Fitting a minibinder to a DUF3368 domain-containing protein

The surface this binder covers is mostly helical and mostly greasy. On the target, a DUF3368 domain-containing protein from Cyanophyceae, it combines a leucine-rich stretch near the end of the chain with a more mixed patch near the beginning.

Target sequence: MIISDTSVISNLISIDHLFLLKILYQQVIIPQAVYNELSRFYPQILDYLQQESFSMIQVKSVTDQNKVYQLQQEAKLDDGESEAIILALELKTDLLLIDERRGRSVAQRLGIRITGLLGILLGNLRIFSYKYLL

Starting binder, 69 residues: MNFDENLTKRQYNFLKALAYLVLLAHLKRKGEKEEFEKYEKKFIEIVEKHATEKEKKVLYKFLKQIKEQ

Folding the sequences together gives this model.
């Protein structure tokens, strides 16, 4: 189970490679605040997210909004980052995709496994080279 | 590398080159030879236009590994 913040998705869009999420992952969950942020900055993303080809991206809401609010106040994170981190804790995610510096630091201190766009790209390149190491 | 701050054009193009390599690895696994050649040309164009000599060594090493699969 993979959760993404806005930053990784927006960076994939900026390098014209959003389709890599479909190639690399069976399912990616984004919190409602991340969906709202993407809608504002990339109106065309709404068409992508509702297409069958991007049905692997699902929107989910955080259950404990009080924890989201506390995290925002204590760590000065935006809505998307705070919801992504709290949702990751609620769902016990395997991995949180996040590139923003402050959000990454907070997630790591909370014991959440994280990676960013560079980690995704380099990690997937190593997978194809794995068989030469065995 | 930090994407939430001012990335240079070279850093963005290096990441775009890495993204092309992931695509090329996928196309190689699928046996899509025509698409592989199409995107290989685009990858080489970006690398030759924007990459430093150190970046070229890393990027072409990955391409070689992909082609040897």
């Amino acid at each position: 189970m993979i959760i993404s913040d806005t930053s990784v998705i927006s960076n994939l869009i900026s390098i014209d490679h959003l389709f890599l999420l479909k190639i690399l992952y069976q399912q990616v969950i984004i919190p409602q605040a991340v969906y709202n942020e993407l809608s504002r900055f990339y109106p065309q993303i709404l068409d992508y997210l509702q297409q069958e080809s991007f049905s692997m991206i699902q929107v989910k809401s955080v259950t404990d909004q009080n924890k989201v609010y506390q995290l925002q106040q204590e760590a000065k994170l935006d809505d998307g980052e705070s919801e992504a981190i709290i949702l990751a804790l609620e769902l016990k995610t395997d991995l949180l995709l996040i590139d923003e510096r402050r959000g990454r630091s907070v997630a790591q201190r909370l014991g959440i496994r994280i990676t960013g766009l560079l980690g995704i790209l380099l990690g997937n390149l190593r997978i194809f080279s794995y068989k030469y190491l065995l | 590398m930090n994407f939430d701050e001012n990335l240079t054009k070279r850093q963005y193009n290096f990441l775009k080159a890495l993204a092309y390599l992931v695509l090329l690895a996928h196309l190689k696994r699928k046996g899509e030879k025509e698409e592989f050649e199409k995107y290989e040309k685009k990858f080489i164009e970006i690398v030759e236009k924007h990459a430093t000599e150190k970046e070229k060594k890393v990027l072409y090493k990955f391409l070689k590994q992909i082609k040897e699969q």

The binder's first helix makes most of the contact, lying across the target's Ile15, His17, Phe19 and Ile23 and its Leu118, Leu121, Leu122 and Leu125. Each mutant is made from the best design so far, the incumbent, and its mutations carry forward only if it takes over. Nothing here is measured: the structures and the effects on binding are all computed.

The binder's Leu23, in the first helix, rests on the target's Phe19. Does L23F make binding tighter or looser?

Prediction: Far looser, with no reliable bound structure. Phenylalanine is also hydrophobic, so its larger, flatter shape may be the difficulty in this particular binder. The starting design remains the incumbent.

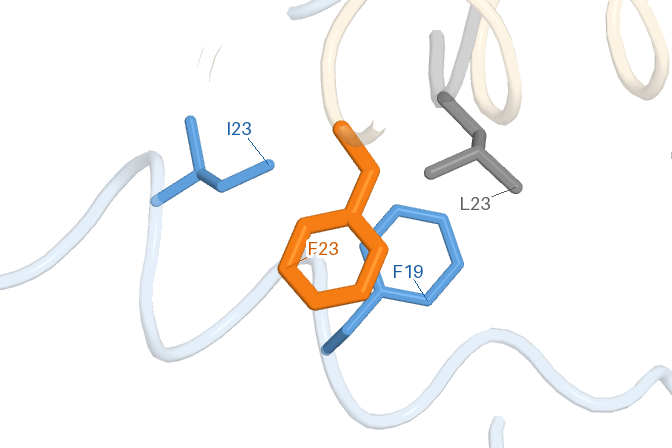
L23F near the target's Phe19 and Ile23, with the old side chain gray, the new one orange and target residues blue. Throughout, dashed lines are the polar contacts of just the one model drawn; only those that persist from model to model count as bonds in the text.

In the same helix, Tyr12 touches the target's Ile15, while Leu18 sits against the target's Leu121 and Leu122. Does Y12H with L18F enhance affinity?

Prediction: No, it is greatly diminished, and the binder cannot be placed with confidence. A smaller ring at 12 could lose contact, or a new ring at 18 could crowd the interface; this mutant cannot separate the two.

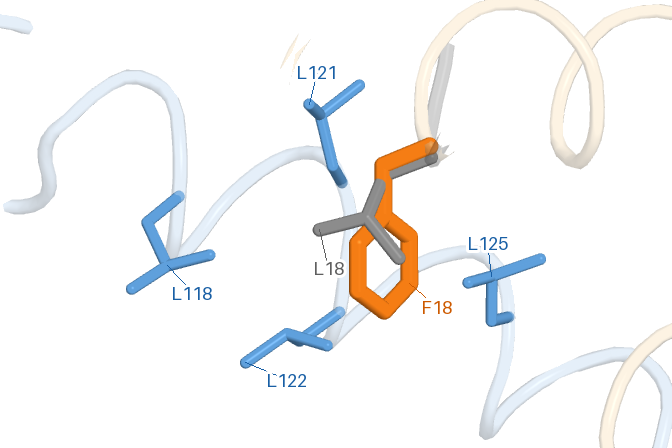
L18F laid onto the earlier design's pose, by the target's Leu118, Leu121, Leu122 and Leu125.

Leu7 lies in a binder loop and makes no lasting contact with the target. Should L7F bind worse than the incumbent?

Prediction: No, it should bind better, and it becomes the incumbent. Phe7 only grazes the target's Asn11, and the binder's Val22 loses touch with the target's Leu20, so the contacts do not explain the gain.

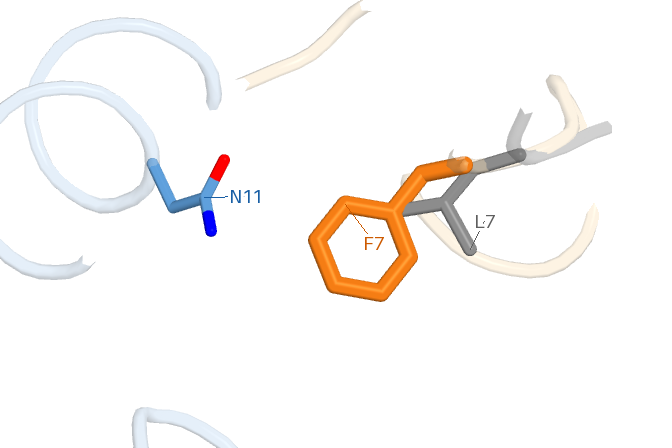
L7F beside the target's Asn11.

The binder's loop residue Phe3 brushes the target's Asn11, its first-helix His26 lies on the target's Ile23, and its third-helix Gln65 meets the target's Phe128. Do F3E, H26A and Q65E leave binding intact, or change it?

Prediction: They change it for the worse. Glu3 holds no contact and Ala26 scarcely reaches Ile23, although Glu65 hydrogen-bonds to the target's Ser129 and touches its Tyr132. Losing two rings may cost more than those new contacts return.

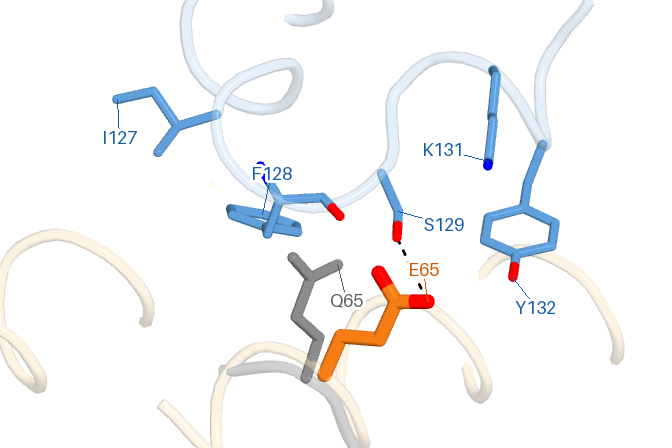
Q65E near the target's Phe128, Ser129 and Tyr132.

Along the first helix, Lys16 leans on the target's Ile15, Leu18 on its Leu121 and Leu122, and His26 on its Ile23. Is binding tighter or looser with K16W, L18F and H26W?

Prediction: Much looser, and no convincing complex emerges. Three bulkier side chains may be more than this face can hold. L18F has now appeared in two heavy losses, though never alone.

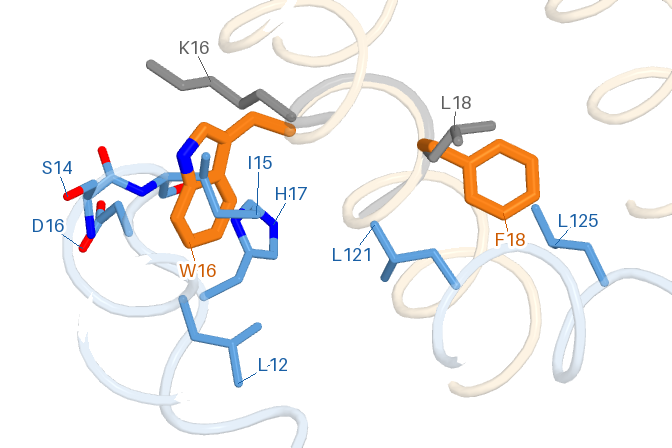
K16W and L18F laid onto the earlier design's pose, near the target's Ile15, Asp16, Leu121 and Leu125.

Gln11, also in the first helix, has no regular partner on the target. Does Q11E enhance affinity?

Prediction: No, it is comparable, and the incumbent stays. Glu11 finds no partner either, which probably explains why the charge is tolerated. The binder's Phe3 picks up the target's Phe41 and Tyr42 without evident benefit.

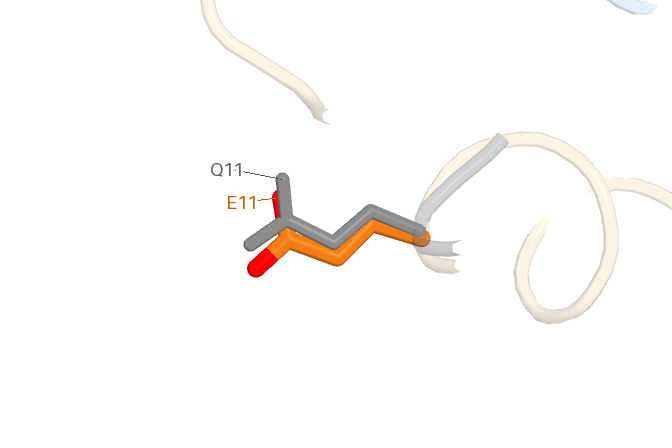
Q11E, with no target residue close enough to be drawn.

Ala19 in the first helix nestles against the target's His17 and Leu121, and Lys61 in the third touches the target's Tyr132. Should A19S with K61E bind worse?

Prediction: Yes, worse. Both positions keep their partners, Ser19 adds a hydrogen bond to His17, and new contacts appear elsewhere, so the contacts alone give no reason. Burying a hydroxyl at 19 or reversing the charge at 61 could each carry a cost.

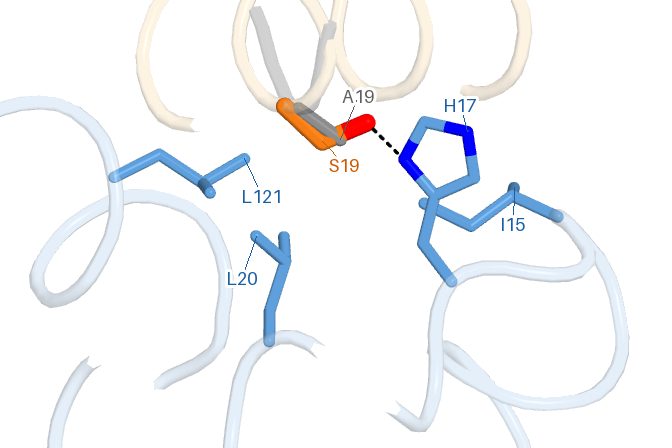
A19S among the target's Ile15, His17, Leu20 and Leu121.

Met1, in the binder's opening loop, touches the target's Phe41. Ala19 meets the target's His17 and Leu121, and Gln65 its Phe128. Do M1V, A19Y and Q65S preserve binding, or change it?

Prediction: They change it greatly for the worse, leaving no dependable pose. Tyrosine in a space that fitted alanine is the natural suspect, but the other two mutations cannot be cleared.

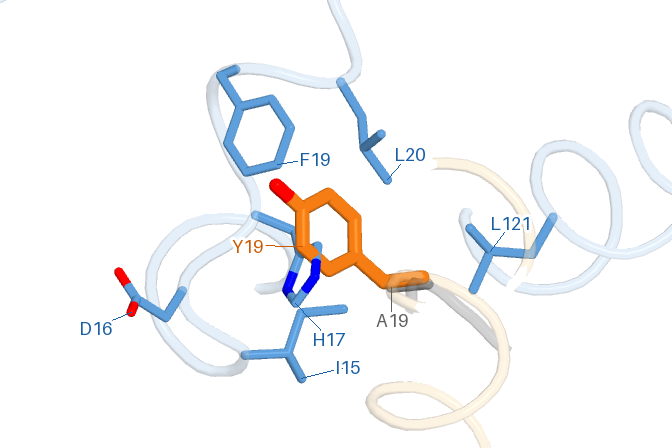
A19Y laid onto the earlier design's pose, near the target's His17, Leu20 and Leu121.

The binder's loop residue Asp4 skims the target's Asn11, and its first-helix Leu15 lies against the target's Leu118. Does D4Y with L15I enhance affinity?

Prediction: No, it is comparable, so neither is kept. Tyr4 lightly touches the target's Asn11 and Ser14, while the new isoleucine shifts to the target's Leu117. Exchanging one leucine partner for its neighbour may be an even trade.

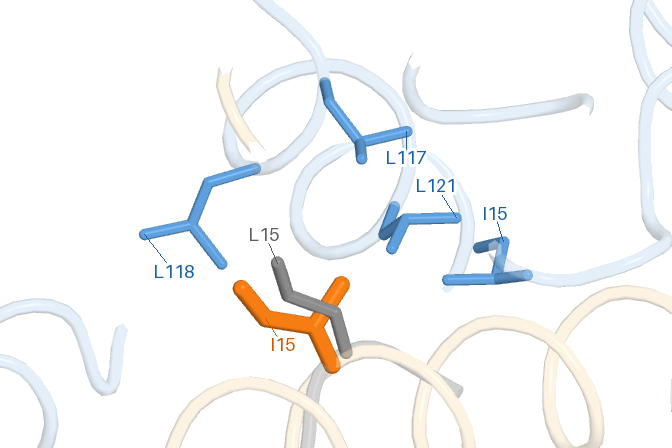
L15I near the target's Ile15, Leu117, Leu118 and Leu121.

The binder's Leu18 fits against the target's Leu121 and Leu122. Does L18F on its own bind more tightly or more loosely?

Prediction: Far more loosely, with no trustworthy placement on the target. This mutation is enough to do the damage alone, and it could account for both earlier losses that included it. The target's leucines seem to suit a branched side chain here better than a rigid ring.

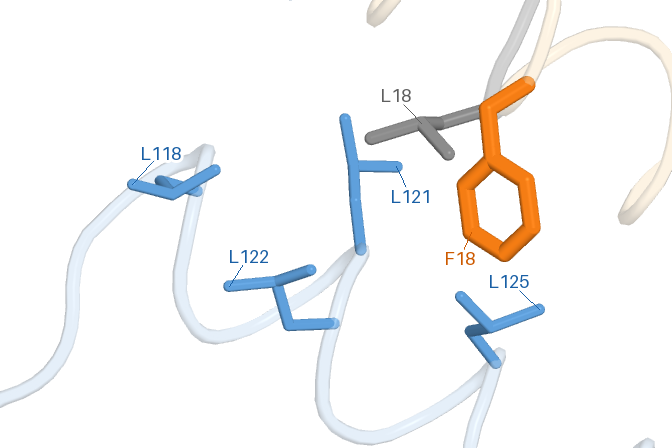
L18F with the target's Leu118, Leu121, Leu122 and Leu125.

The binder's Leu15, His26 and Lys61 touch the target's Leu118, Ile23 and Tyr132, respectively. Should a mutant with L15V, H26Y and K61W bind worse?

Prediction: No, about the same, and the incumbent holds. Val15 moves to the target's Leu117, Tyr26 stays on Ile23, and Trp61 meets the target's Ser129. Position 15 appears to accept several branched hydrophobic residues.

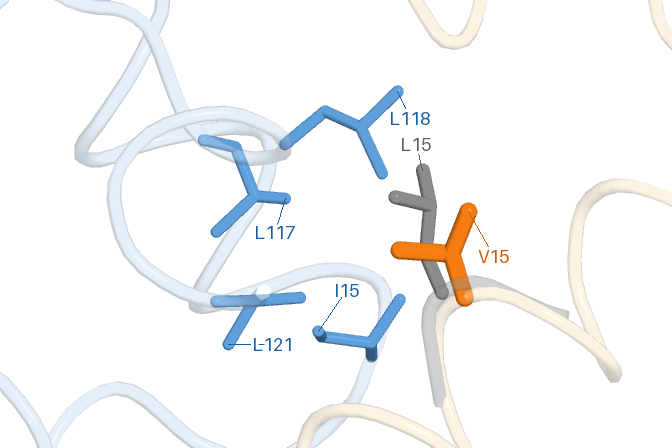
L15V near the target's Ile15, Leu117, Leu118 and Leu121.

In the binder's opening loop, Asp4 and Phe7 each just reach the target's Asn11. Do D4N and F7L leave binding intact, or change it?

Prediction: They change it for the worse. Asn4 grazes the target's Glu100 and Leu7 has no stable contact, though the binder's Met1 and Phe3 gain the target's Leu118. F7L undoes the earlier improvement, making it the likelier cause, but D4N may contribute.

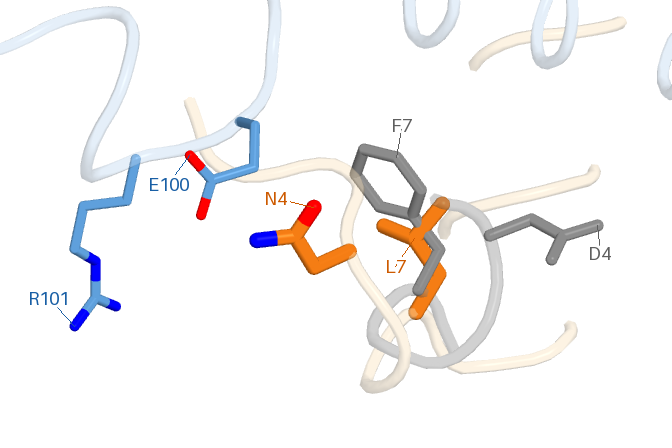
D4N and F7L near the target's Glu100 and Arg101, with the old binder laid onto the new pose.

The binder's Phe3 brushes the target's Asn11, Leu18 contacts the target's Leu121 and Leu122, and first-helix Tyr20 lies on the target's His17. Is binding tighter or looser with F3K, L18A and Y20W?

Prediction: Much looser, and the bound arrangement becomes uncertain. Alanine may leave a gap where leucine fitted and phenylalanine did not, although three simultaneous mutations prevent a firm attribution.

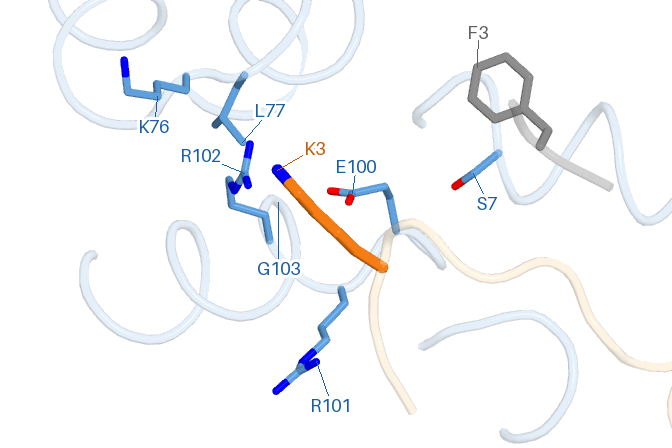
F3K laid onto the earlier design's pose, near the target's Lys76, Glu100, Arg101 and Arg102.

Gln65, in the binder's third helix, rests on the target's Phe128. Does Q65N enhance affinity?

Prediction: No, it is comparable, and glutamine stays. The shorter asparagine loses the contact at no apparent cost, which suggests that it contributes little.

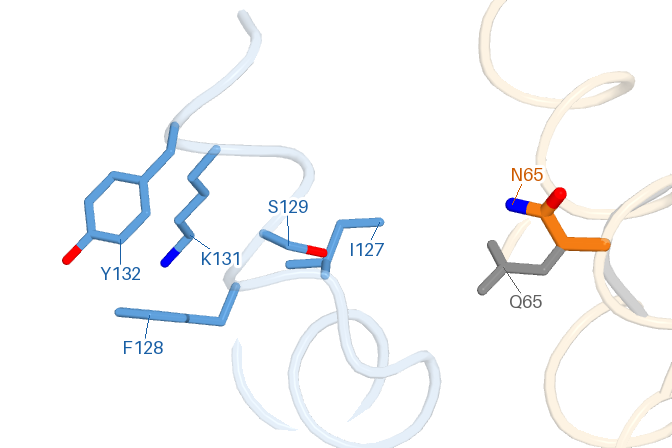
Q65N near the target's Phe128, Ser129 and Tyr132.

One turn away, the binder's Lys61 lies against the target's Tyr132. Should K61R bind worse?

Prediction: No, about the same, leaving the incumbent in place. Arg61 keeps the positive charge but has no consistent target contact, so touching Tyr132 from here also looks dispensable.

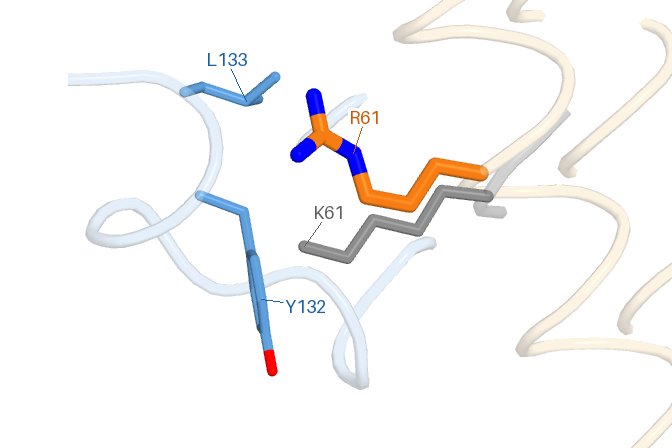
K61R beside the target's Tyr132 and Leu133.

The binder's His26 sits on the target's Ile23, while Phe62, in the binder's third helix, has no settled contact. Do H26Y and F62K preserve binding, or change it?

Prediction: They change it for the better, and both join Phe7 in the incumbent. Tyr26 remains on Ile23. Lys62 lies along the target's Leu125 and hydrogen-bonds to its backbone, a role that suits a greasy stem with a polar tip. The binder's Leu18 also gains Leu125, and its Leu15 and Val58 gain the target's Leu117 and Ile127, while its Val22 loses the target's Asn124. The hydrogen bond is an appealing explanation, but neither mutation has been tried alone.

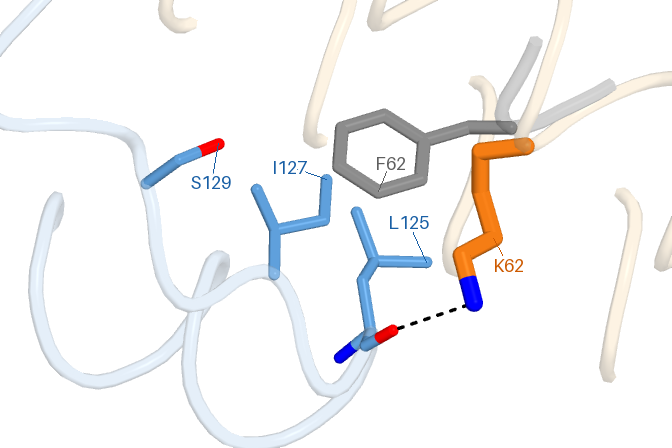
F62K with the target's Leu125, Ile127 and Ser129.

Asn2, in the binder's opening loop, does not hold on to the target. Does N2H enhance affinity?

Prediction: No, it is comparable, and the mutation is dropped. His2 is equally unengaged, so the swap probably matters little to the interface.

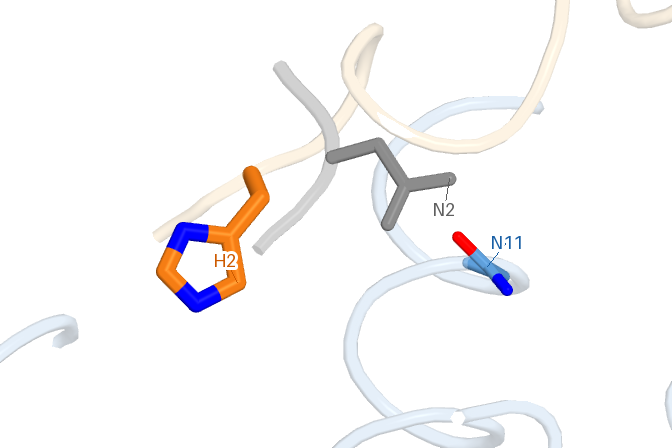
N2H near the target's Asn11.

In the first helix, Phe14 touches the target's Leu133 and Leu23 touches the target's Phe19. The binder's Gln65 now has no regular partner. Should a mutant with F14I, L23F and Q65E bind worse?

Prediction: No, it should bind better, and all three carry forward. Ile14 meets the target's Leu134, Phe23 spans the target's Phe19 and Ile23, and Glu65 stays unengaged. Contacts from the binder's Leu15 and Ala19 to the target's Leu117 and Leu121 lapse, but the target's tail is better covered: the binder's Gln11 touches Leu134, its Glu55 hydrogen-bonds to that residue's backbone, and its Leu59 reaches Leu133. L23F alone is a heavy loss in the starting design, so its effect seems to depend on the surrounding sequence. Which other mutation accommodates it is unresolved.

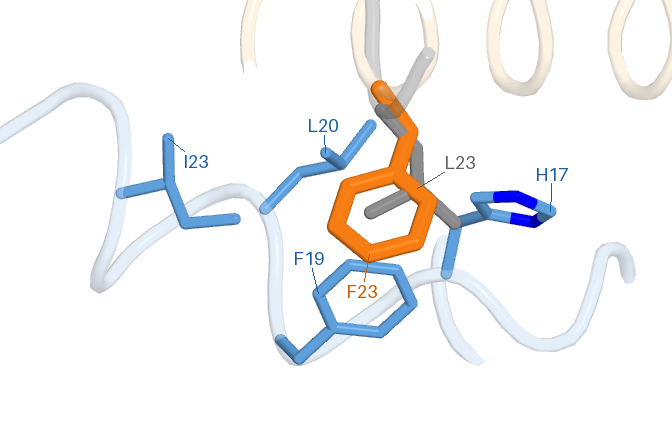
L23F among the target's His17, Phe19, Leu20 and Ile23.

The binder's Met1 now lies on the target's Phe41 and Tyr42, and its Phe23 on the target's Phe19 and Ile23. Is binding tighter or looser with M1G and F23D?

Prediction: Looser, so the incumbent stands. Gly1 loses its partners, and Asp23 trades its hydrophobic contacts for a hydrogen bond to the target's His17. The binder's Val22 and Tyr26 also lose the target's Leu121 and Ile23. The hydrogen bond probably cannot repay so much lost packing.

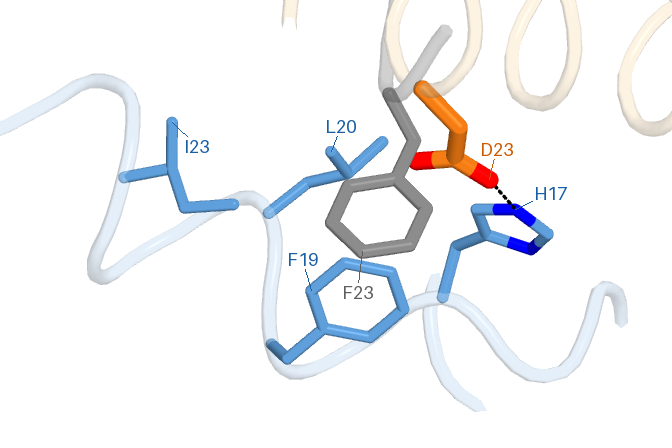
F23D among the target's His17, Phe19, Leu20 and Ile23.

The best design overall carries L7F, F14I, L23F, H26Y, F62K and Q65E. It is predicted to bind far better than the start, with a confidently modelled interface.

Final binder: MNFDENFTKRQYNILKALAYLVFLAYLKRKGEKEEFEKYEKKFIEIVEKHATEKEKKVLYKKLKEIKEQ

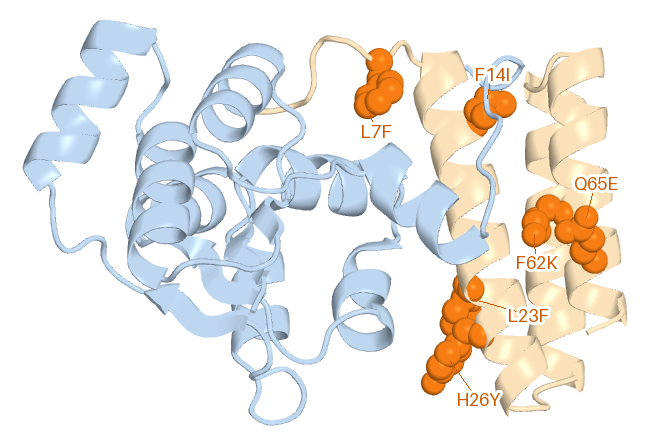
The final complex, with the target pale blue, the binder pale orange and side chains that differ from the start as orange spheres.

The predictions favor a binder whose first helix presents branched hydrophobic side chains to the target's leucines. The binder's Leu15, Leu18, Leu21 and Val22 form that core. Position 15 appears to tolerate isoleucine or valine, whereas 18 is best left as leucine. Ala19 is best kept small and nonpolar, though its replacements come only alongside other mutations. Flanking the core, the binder's Tyr12 hydrogen-bonds to the target's Asn11, Lys16 forms a salt bridge with the target's Asp16, and rings at binder positions 20, 23 and 26 cover the target's His17, Phe19 and Ile23, with phenylalanine at 23 favored only in the later sequence.

Beyond that core, the predictions favor phenylalanine at binder position 7, for reasons the contacts leave unclear, and designs that engage the end of the target's chain. There the binder's Ile14, Val58 and Leu59 supply hydrophobic contact, while its Lys62 and Glu55 bond to the target's backbone. Binder positions 2, 11 and 65 look forgiving of the substitutions tried. The predictions argue against a ring at 18 and, less certainly, against bulk at 19, a charge at 23, or trimming away the side chains at 18 and 26.